The target is an anti-sigma factor from Saprospiraceae.

Target sequence: MKNIDKQEELQKQVGMYFDQALDPQSKDEFLQKVNSDPQYQQAFQHEQLMRDHIKKMIHRPGDPSQLIQAIKNQIGKEGA

Starting binder: SKKRMMRRKIRREQRREFKIEFRKQVKEFERVVGHKASPFERKIIRRYTKGYVLPNSREIVNSTVALLLPGAEDDEEEDEEEEDDEED

Co-folded model of the target and the binder:
Amino acid sequence: MKNIDKQEELQKQVGMYFDQALDPQSKDEFLQKVNSDPQYQQAFQHEQLMRDHIKKMIHRPGDPSQLIQAIKNQIGKEGA
Amino acid sequence: SKKRMMRRKIRREQRREFKIEFRKQVKEFERVVGHKASPFERKIIRRYTKGYVLPNSREIVNSTVALLLPGAEDDEEEDEEEEDDEED
Repeated sequence: MKNIDKQEELQKQVGMYFDQALDPQSKDEFLQKVNSDPQYQQAFQHEQLMRDHIKKMIHRPGDPSQLIQAIKNQIGKEGA
Repeated sequence: SKKRMMRRKIRREQRREFKIEFRKQVKEFERVVGHKASPFERKIIRRYTKGYVLPNSREIVNSTVALLLPGAEDDEEEDEEEEDDEED
């Protein structure tokens, strides 16, 4: 049997889990596999590490009103 | 191939995080001004949000690859041009 097909399905399910695209039953089944299958556990942790690093590195507006003011000013300049 | 696929995955997640912030900015803009953002206004919002959220996009991709594929050779591959003008 081909481990490639299992690996592709695993990566798809992991991505869907973190995208919140699994229905509740599929989510529960996936989490059970994460708890019992080392390949699922490793893929889960690898995906989490990637996503957490990206979230940590991007710059998030802490106070949206400051950025909105700059946007309003620019819209006035270009819209006129 | 493995490094190229990883970079593509990282850029996809980067765009996902950007879209979350972009939607927040559009919603706040609309709350402040009291109307739906026009296509022109959304273009400006996207430009400012991108400049703030992702000033170091290439660095993020490179550091994430280094974290996930330690010891991988540096890759001078061209950036894969996906959808640069996606409007959501």

Every structure and outcome here reflects a computed prediction of the interface, not a laboratory measurement.

## Trial 1

With K9R, P55K and I60P in the binder, predicted binding deteriorates sharply versus the starting design, which remains the parent, the design on which the next trial builds.

In the parent, K9 hydrogen-bonds to target Q11, pairs with E47 and lies against M50. Binder P55 rests on target H59, and I60 on target M57 and I58. The variant has no reliable placement, so its contacts cannot be read. I suspect the new proline, which could distort helix 3, but nothing isolates it.

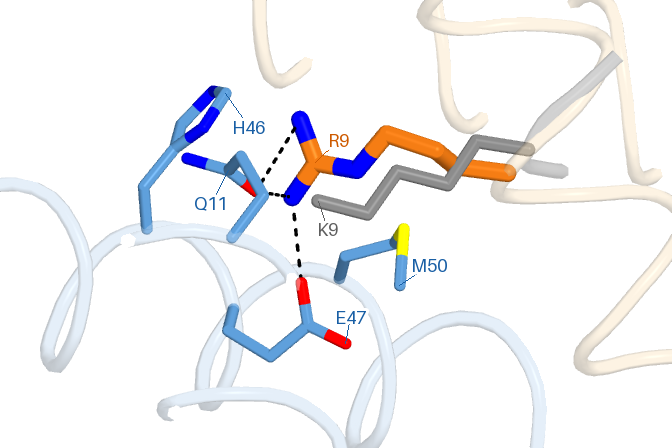
K9R beside target Q11, H46, E47 and M50, with the old side chain gray, the new one orange and target residues blue. Throughout, dashed lines are the polar contacts of just the one model drawn; the discussion ignores those that don't recur across predictions.

## Trial 2

E13L, N56T and L67V are predicted to make the binder far inferior to the parent, and are dropped.

Leucine cannot keep E13's salt bridge to target R51, and valine has less reach than L67, which meets target L49 and H53. Binder N56 only grazes target M57. With no trustworthy model of the new complex, the cause stays open.

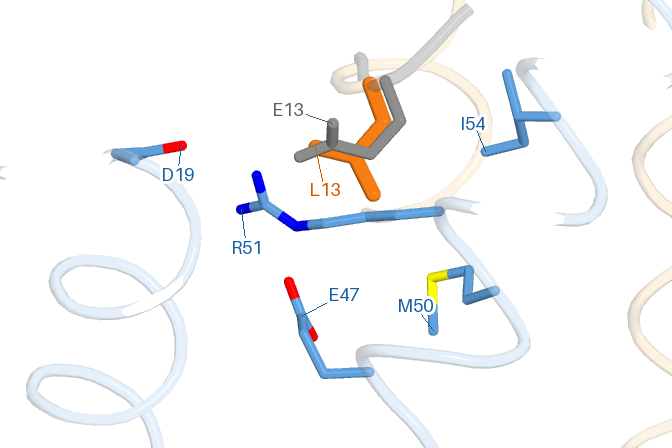
E13L among target D19, E47, M50, R51 and I54.

## Trial 3

As a result of V53A, P55F and S63E, predicted affinity is lost, and the parent stays.

Binder V53, at the end of helix 2, sits against target I58 and makes a backbone hydrogen bond with H59; alanine hardly reaches either. F55 loses the proline's contact with target H59, and E63 lacks the serine's hydrogen bond to target H53. Binder L54 and I60 also leave target I58, suggesting that the whole grip around this target loop loosens.

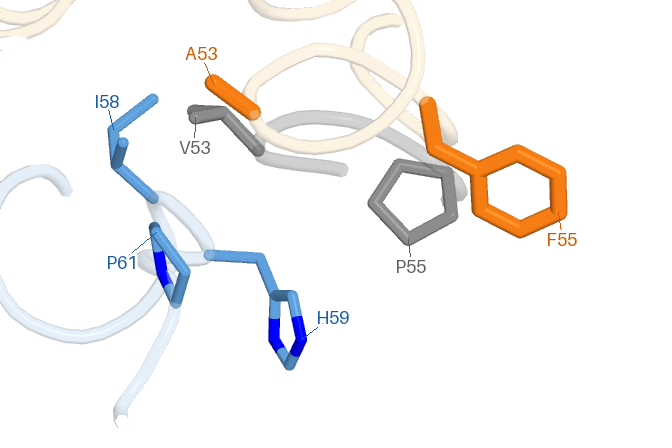
V53A and P55F beside target I58, H59 and P61.

## Trial 4

If the binder acquires V53Y and L67D, the complex is expected to be much less stable than the parent's, so neither is kept.

The variant cannot be positioned with confidence. Tyrosine may be too bulky for the valine's place against target I58, while aspartate brings a charge and poor helix propensity to where leucine covers target L49 and H53.

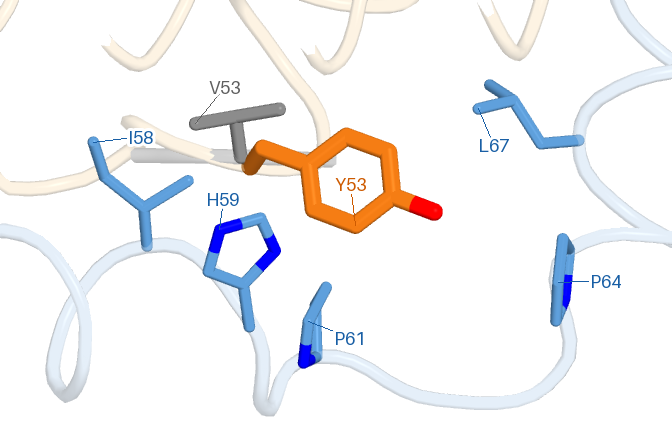
V53Y with target I58, H59, P61, P64 and L67.

## Trial 5

With Y52V, N56F and L67Y, modelled binding deteriorates severely, and the parent stands.

The ring of binder Y52 lies across target H59 and P61, a span valine probably cannot cover. The other substitutions add rings at a lightly engaged loop position and on helix 3, facing target L49 and H53. No dependable arrangement emerges to tell these effects apart.

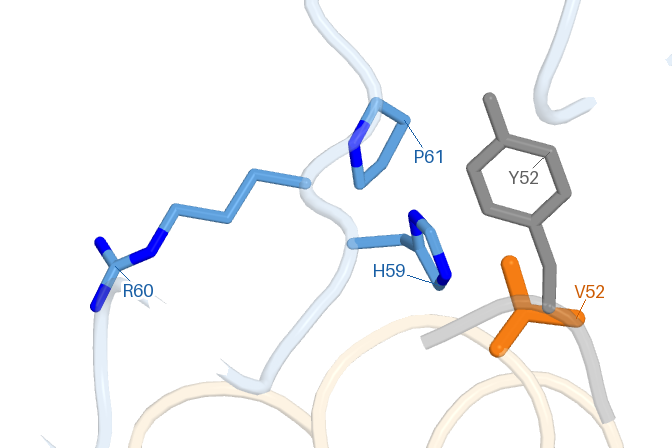
Y52V beside target H59, R60 and P61.

## Trial 6

R16H, V53N and P55L make the binder inferior to the parent in predicted binding, and are set aside.

Histidine gives up R16's salt bridge to target D19. N53 keeps the contact with target I58 and the backbone bond to H59, even adding a hydrogen bond to that backbone. However, L55 only brushes target H59, and binder L54 slips off target I58. The added bond apparently does not cover the losses.

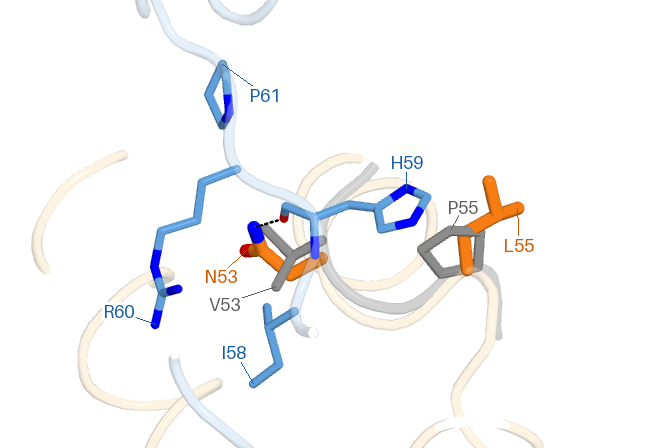
V53N and P55L along target I58, H59, R60 and P61.

## Trial 7

Through I10L and E21Q, a great deal of predicted affinity is lost, and the parent is retained.

Both helix 1 substitutions look conservative, yet the binder no longer has a convincing position. Parent I10 sits on target M50 and I54, and E21 pairs with target R60. Either the altered branching or the missing charge could be responsible.

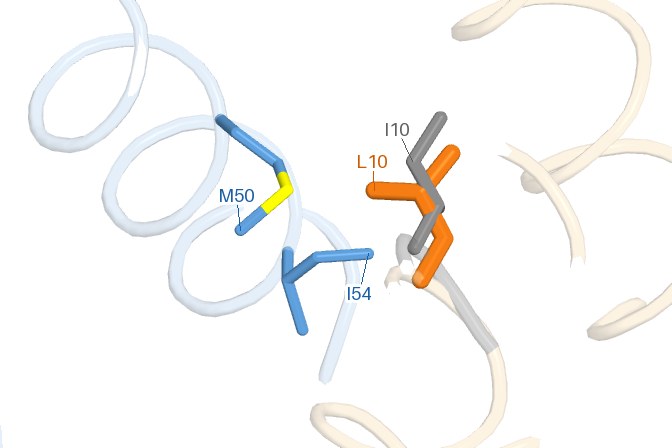
I10L beside target M50 and I54.

## Trial 8

Given E41K and V53I, the complex is predicted to be less stable, so the parent continues.

Locally, little changes: K41 still lies on target I75, and I53 preserves the valine's contacts with target I58 and H59. The losses are in helix 1, where E21, V32 and V33 stop packing against target R60, I68 and K72, respectively. The substituted residues' own contacts do not explain this result.

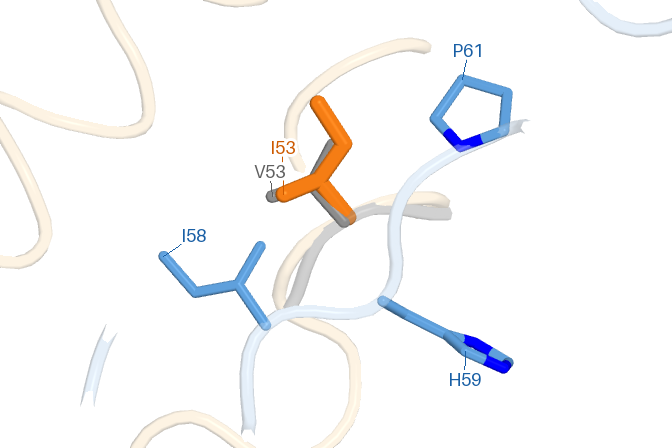
V53I with target I58, H59 and P61.

## Trial 9

With E13Q and L54E, computed binding deteriorates versus the parent, and the pair is dropped.

Q13 gives up the salt bridge to target R51, but escapes the like charges of D19 and E47 and reaches I54. In the binder's loop, E54 abandons the leucine's contact with target I58, and both V53's backbone bond and P55's contact with target H59 disappear. A charge may be unwelcome on that hydrophobic surface, though this trial cannot separate the substitutions.

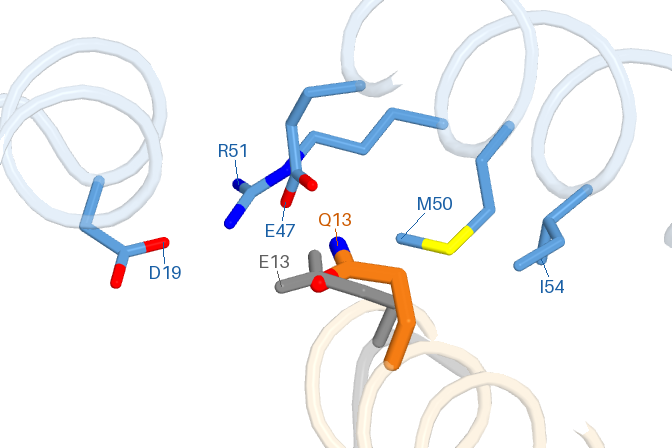
E13Q among target D19, E47, M50, R51 and I54.

## Trial 10

Y52Q and S63M are expected to leave the binder far inferior to the parent, which stays.

One removes the ring lying on target H59 and P61; the other removes the small polar side chain at the hydrogen bond to target H53. Both are plausible costs, but the new complex is too uncertain to inspect.

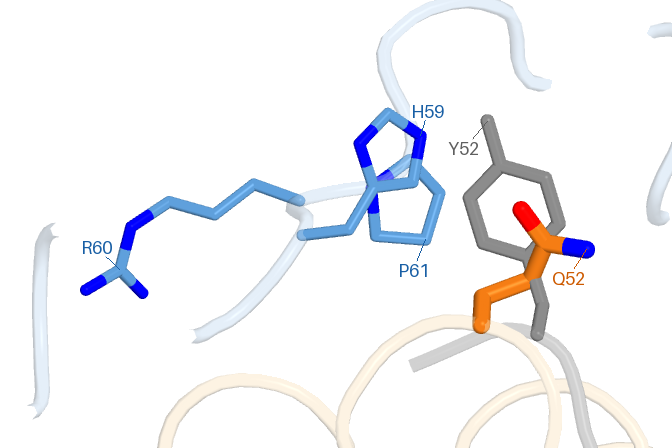
Y52Q beside target H59, R60 and P61.

## Trial 11

As a result of K9E, I10L and Q14L, predicted affinity falls steeply, and none is kept.

Again the binder's placement is unreliable. K9E reverses a charge facing target E47, probably turning attraction into repulsion. Binder Q14 scarcely meets target I54 to begin with. I10L, next to target M50 and I54, is shared with trial 7 and is also suspect.

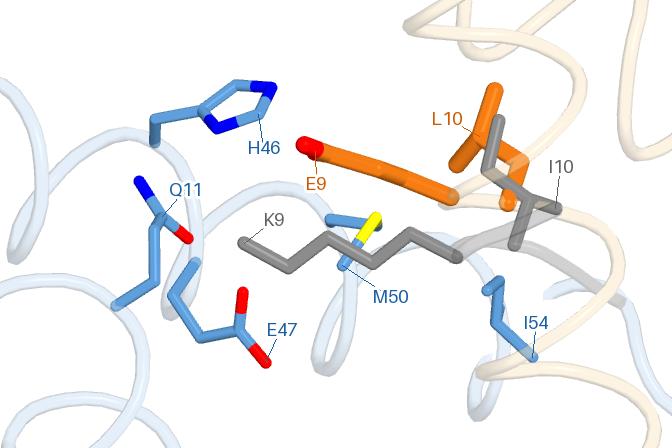
K9E and I10L with target Q11, H46, E47, M50 and I54.

## Trial 12

If the binder takes on F29Y, S63M and L67Q, the modelled complex is less stable, and the parent remains.

Y29 keeps the phenylalanine's contacts with target I71, K72 and I75 and adds I68. The cost more likely lies in helix 3: M63 makes no lasting contact, Q67 merely skims target H53, and binder I60 and L68 leave target I58 and H46, respectively. A new hydrogen bond from binder T64 to target H53 seems insufficient to compensate.

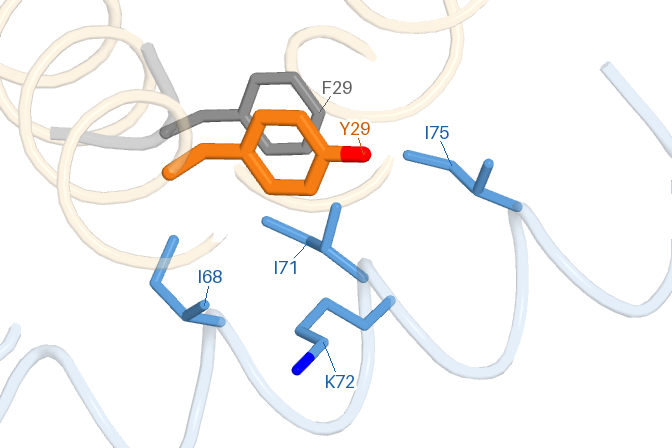
F29Y beside target I68, I71, K72 and I75.

## Trial 13

With E13Q, Y48I and A72E, predicted binding improves, and this design becomes the parent.

Q13 again lies on target M50, R51 and I54, with no negative charge beside D19 and E47. I48, in helix 2, retains target I71 and Q74, but loses A70 and the tyrosine's hydrogen bond to Q74. Binder loop position 72 has no steady contact before or after. Relief of repulsion at position 13 is a reasonable, unisolated explanation, and would point to L54E as the problem in trial 9.

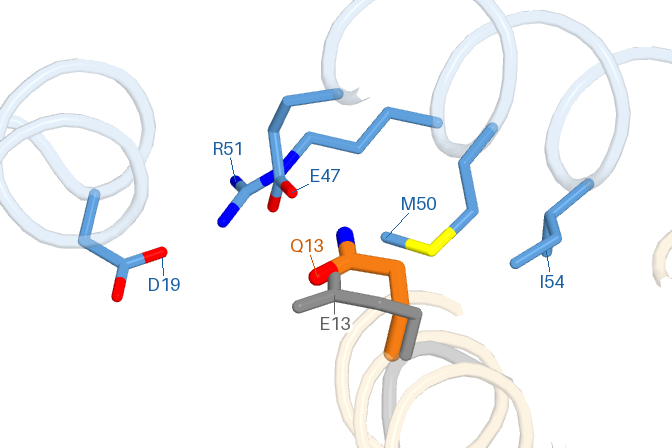
E13Q with target D19, E47, M50, R51 and I54.

## Trial 14

P55S and T64I put the binder roughly on par with the new parent in predicted binding, and are not carried forward.

Serine hydrogen-bonds to target H59, which the proline only grazes in this parent. I64 keeps the threonine's contacts with target M50 and H53 and adds I54, while binder L68 comes off target M50. Gains and costs may cancel; the added contacts bring no clear benefit.

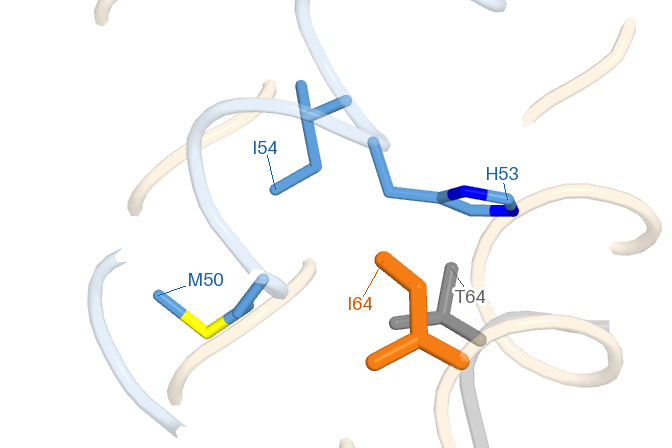
T64I beside target M50, H53 and I54.

## Trial 15

As a result of Q25I and R46W, predicted affinity is gained, and the variant becomes the parent.

In helix 1, Q25 touches target L67 and hydrogen-bonds to the backbone of P64. Isoleucine trades that bond for contact with target P61 while keeping L67, and binder F29 and V33 regain target K72. A hydrophobic side chain plausibly suits this nonpolar patch. Binder position 46 holds no steady target contact either way, though an indirect effect through helix 2 is possible.

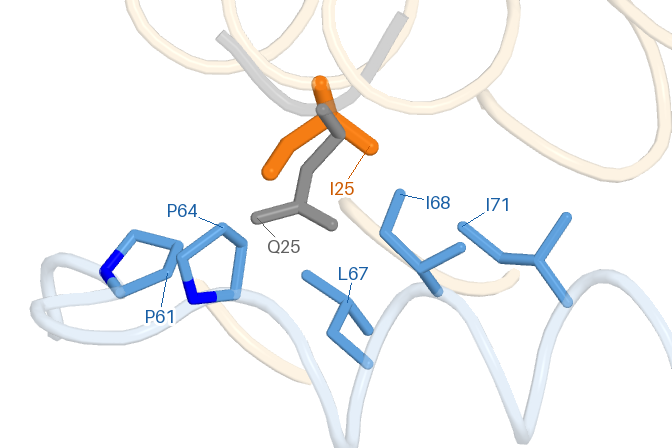
Q25I among target P61, P64, L67, I68 and I71.

## Trial 16

Given I10L, I25V and L68Q, the complex is predicted to be much less stable, and the parent stays.

The shorter V25 keeps target L67 but loses P61. Q68 hydrogen-bonds to target H46 but gives up the leucine's packing against L49 and M50, and binder Q13 also leaves target M50. Reduced hydrophobic coverage is a likely cause. L10 retains target M50 and I54, so any cost it carries is not evident in its contacts.

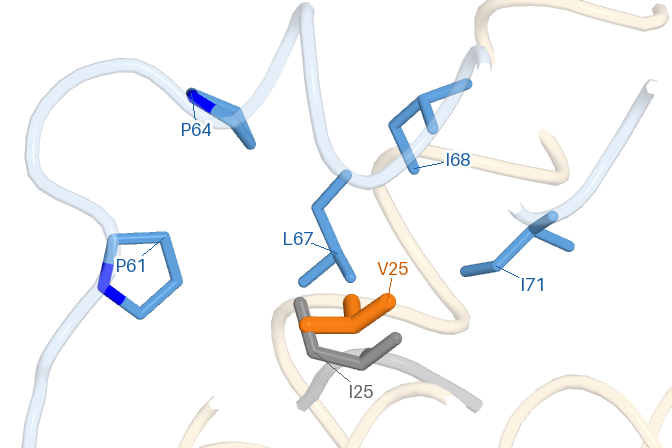
I25V among target P61, P64, L67, I68 and I71.

## What this target wants

The best design comes from trial 15. It carries E13Q, Q25I, R46W, Y48I and A72E, has a confidently modelled interface, and is predicted to bind far better than the start.

Final binder: SKKRMMRRKIRRQQRREFKIEFRKIVKEFERVVGHKASPFERKIIWRITKGYVLPNSREIVNSTVALLLPGEEDDEEEDEEEEDDEED

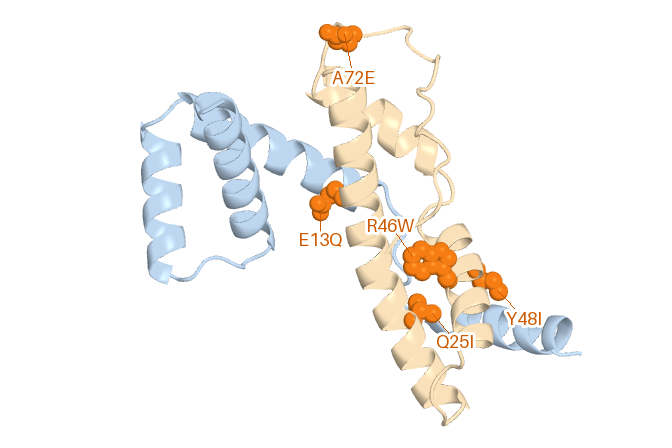
The whole final complex, with the target pale blue, the binder pale orange and side chains that differ from the start as orange spheres.

The predictions favor an extended hydrophobic face with polar partners along it. Because substitutions always come in groups, the preference at any single position is an inference.

Along target H46 to M57, they favor aliphatic residues at binder I10, I60, L67 and L68, neutral Q13 near the target's acids, and small, hydrogen-bonding S63 against target H53. The target loop from I58 to P61 is held by the binder's aromatic Y52 and nonpolar V53 and L54, with a backbone bond from V53 to target H59. Further along, binder I25 spans target P61 and L67, while F29, I44, I45 and I48 cover the helix around target I71 and I75. Binder K9, R16 and R47 supply positive charges for target E47, D19 and E78, respectively, and binder E17 and E21 pair with target R60.

The predictions argue against proline within helix 3, acidic residues at binder positions 9, 54 and 67, and removing the ring at 52. Every variant carrying I10L or replacing binder V53, S63 or L67 fares worse, so even conservative changes there deserve caution. Above all, they disfavor giving up hydrophobic packing on target M50 and I58, even when a new hydrogen bond comes in exchange.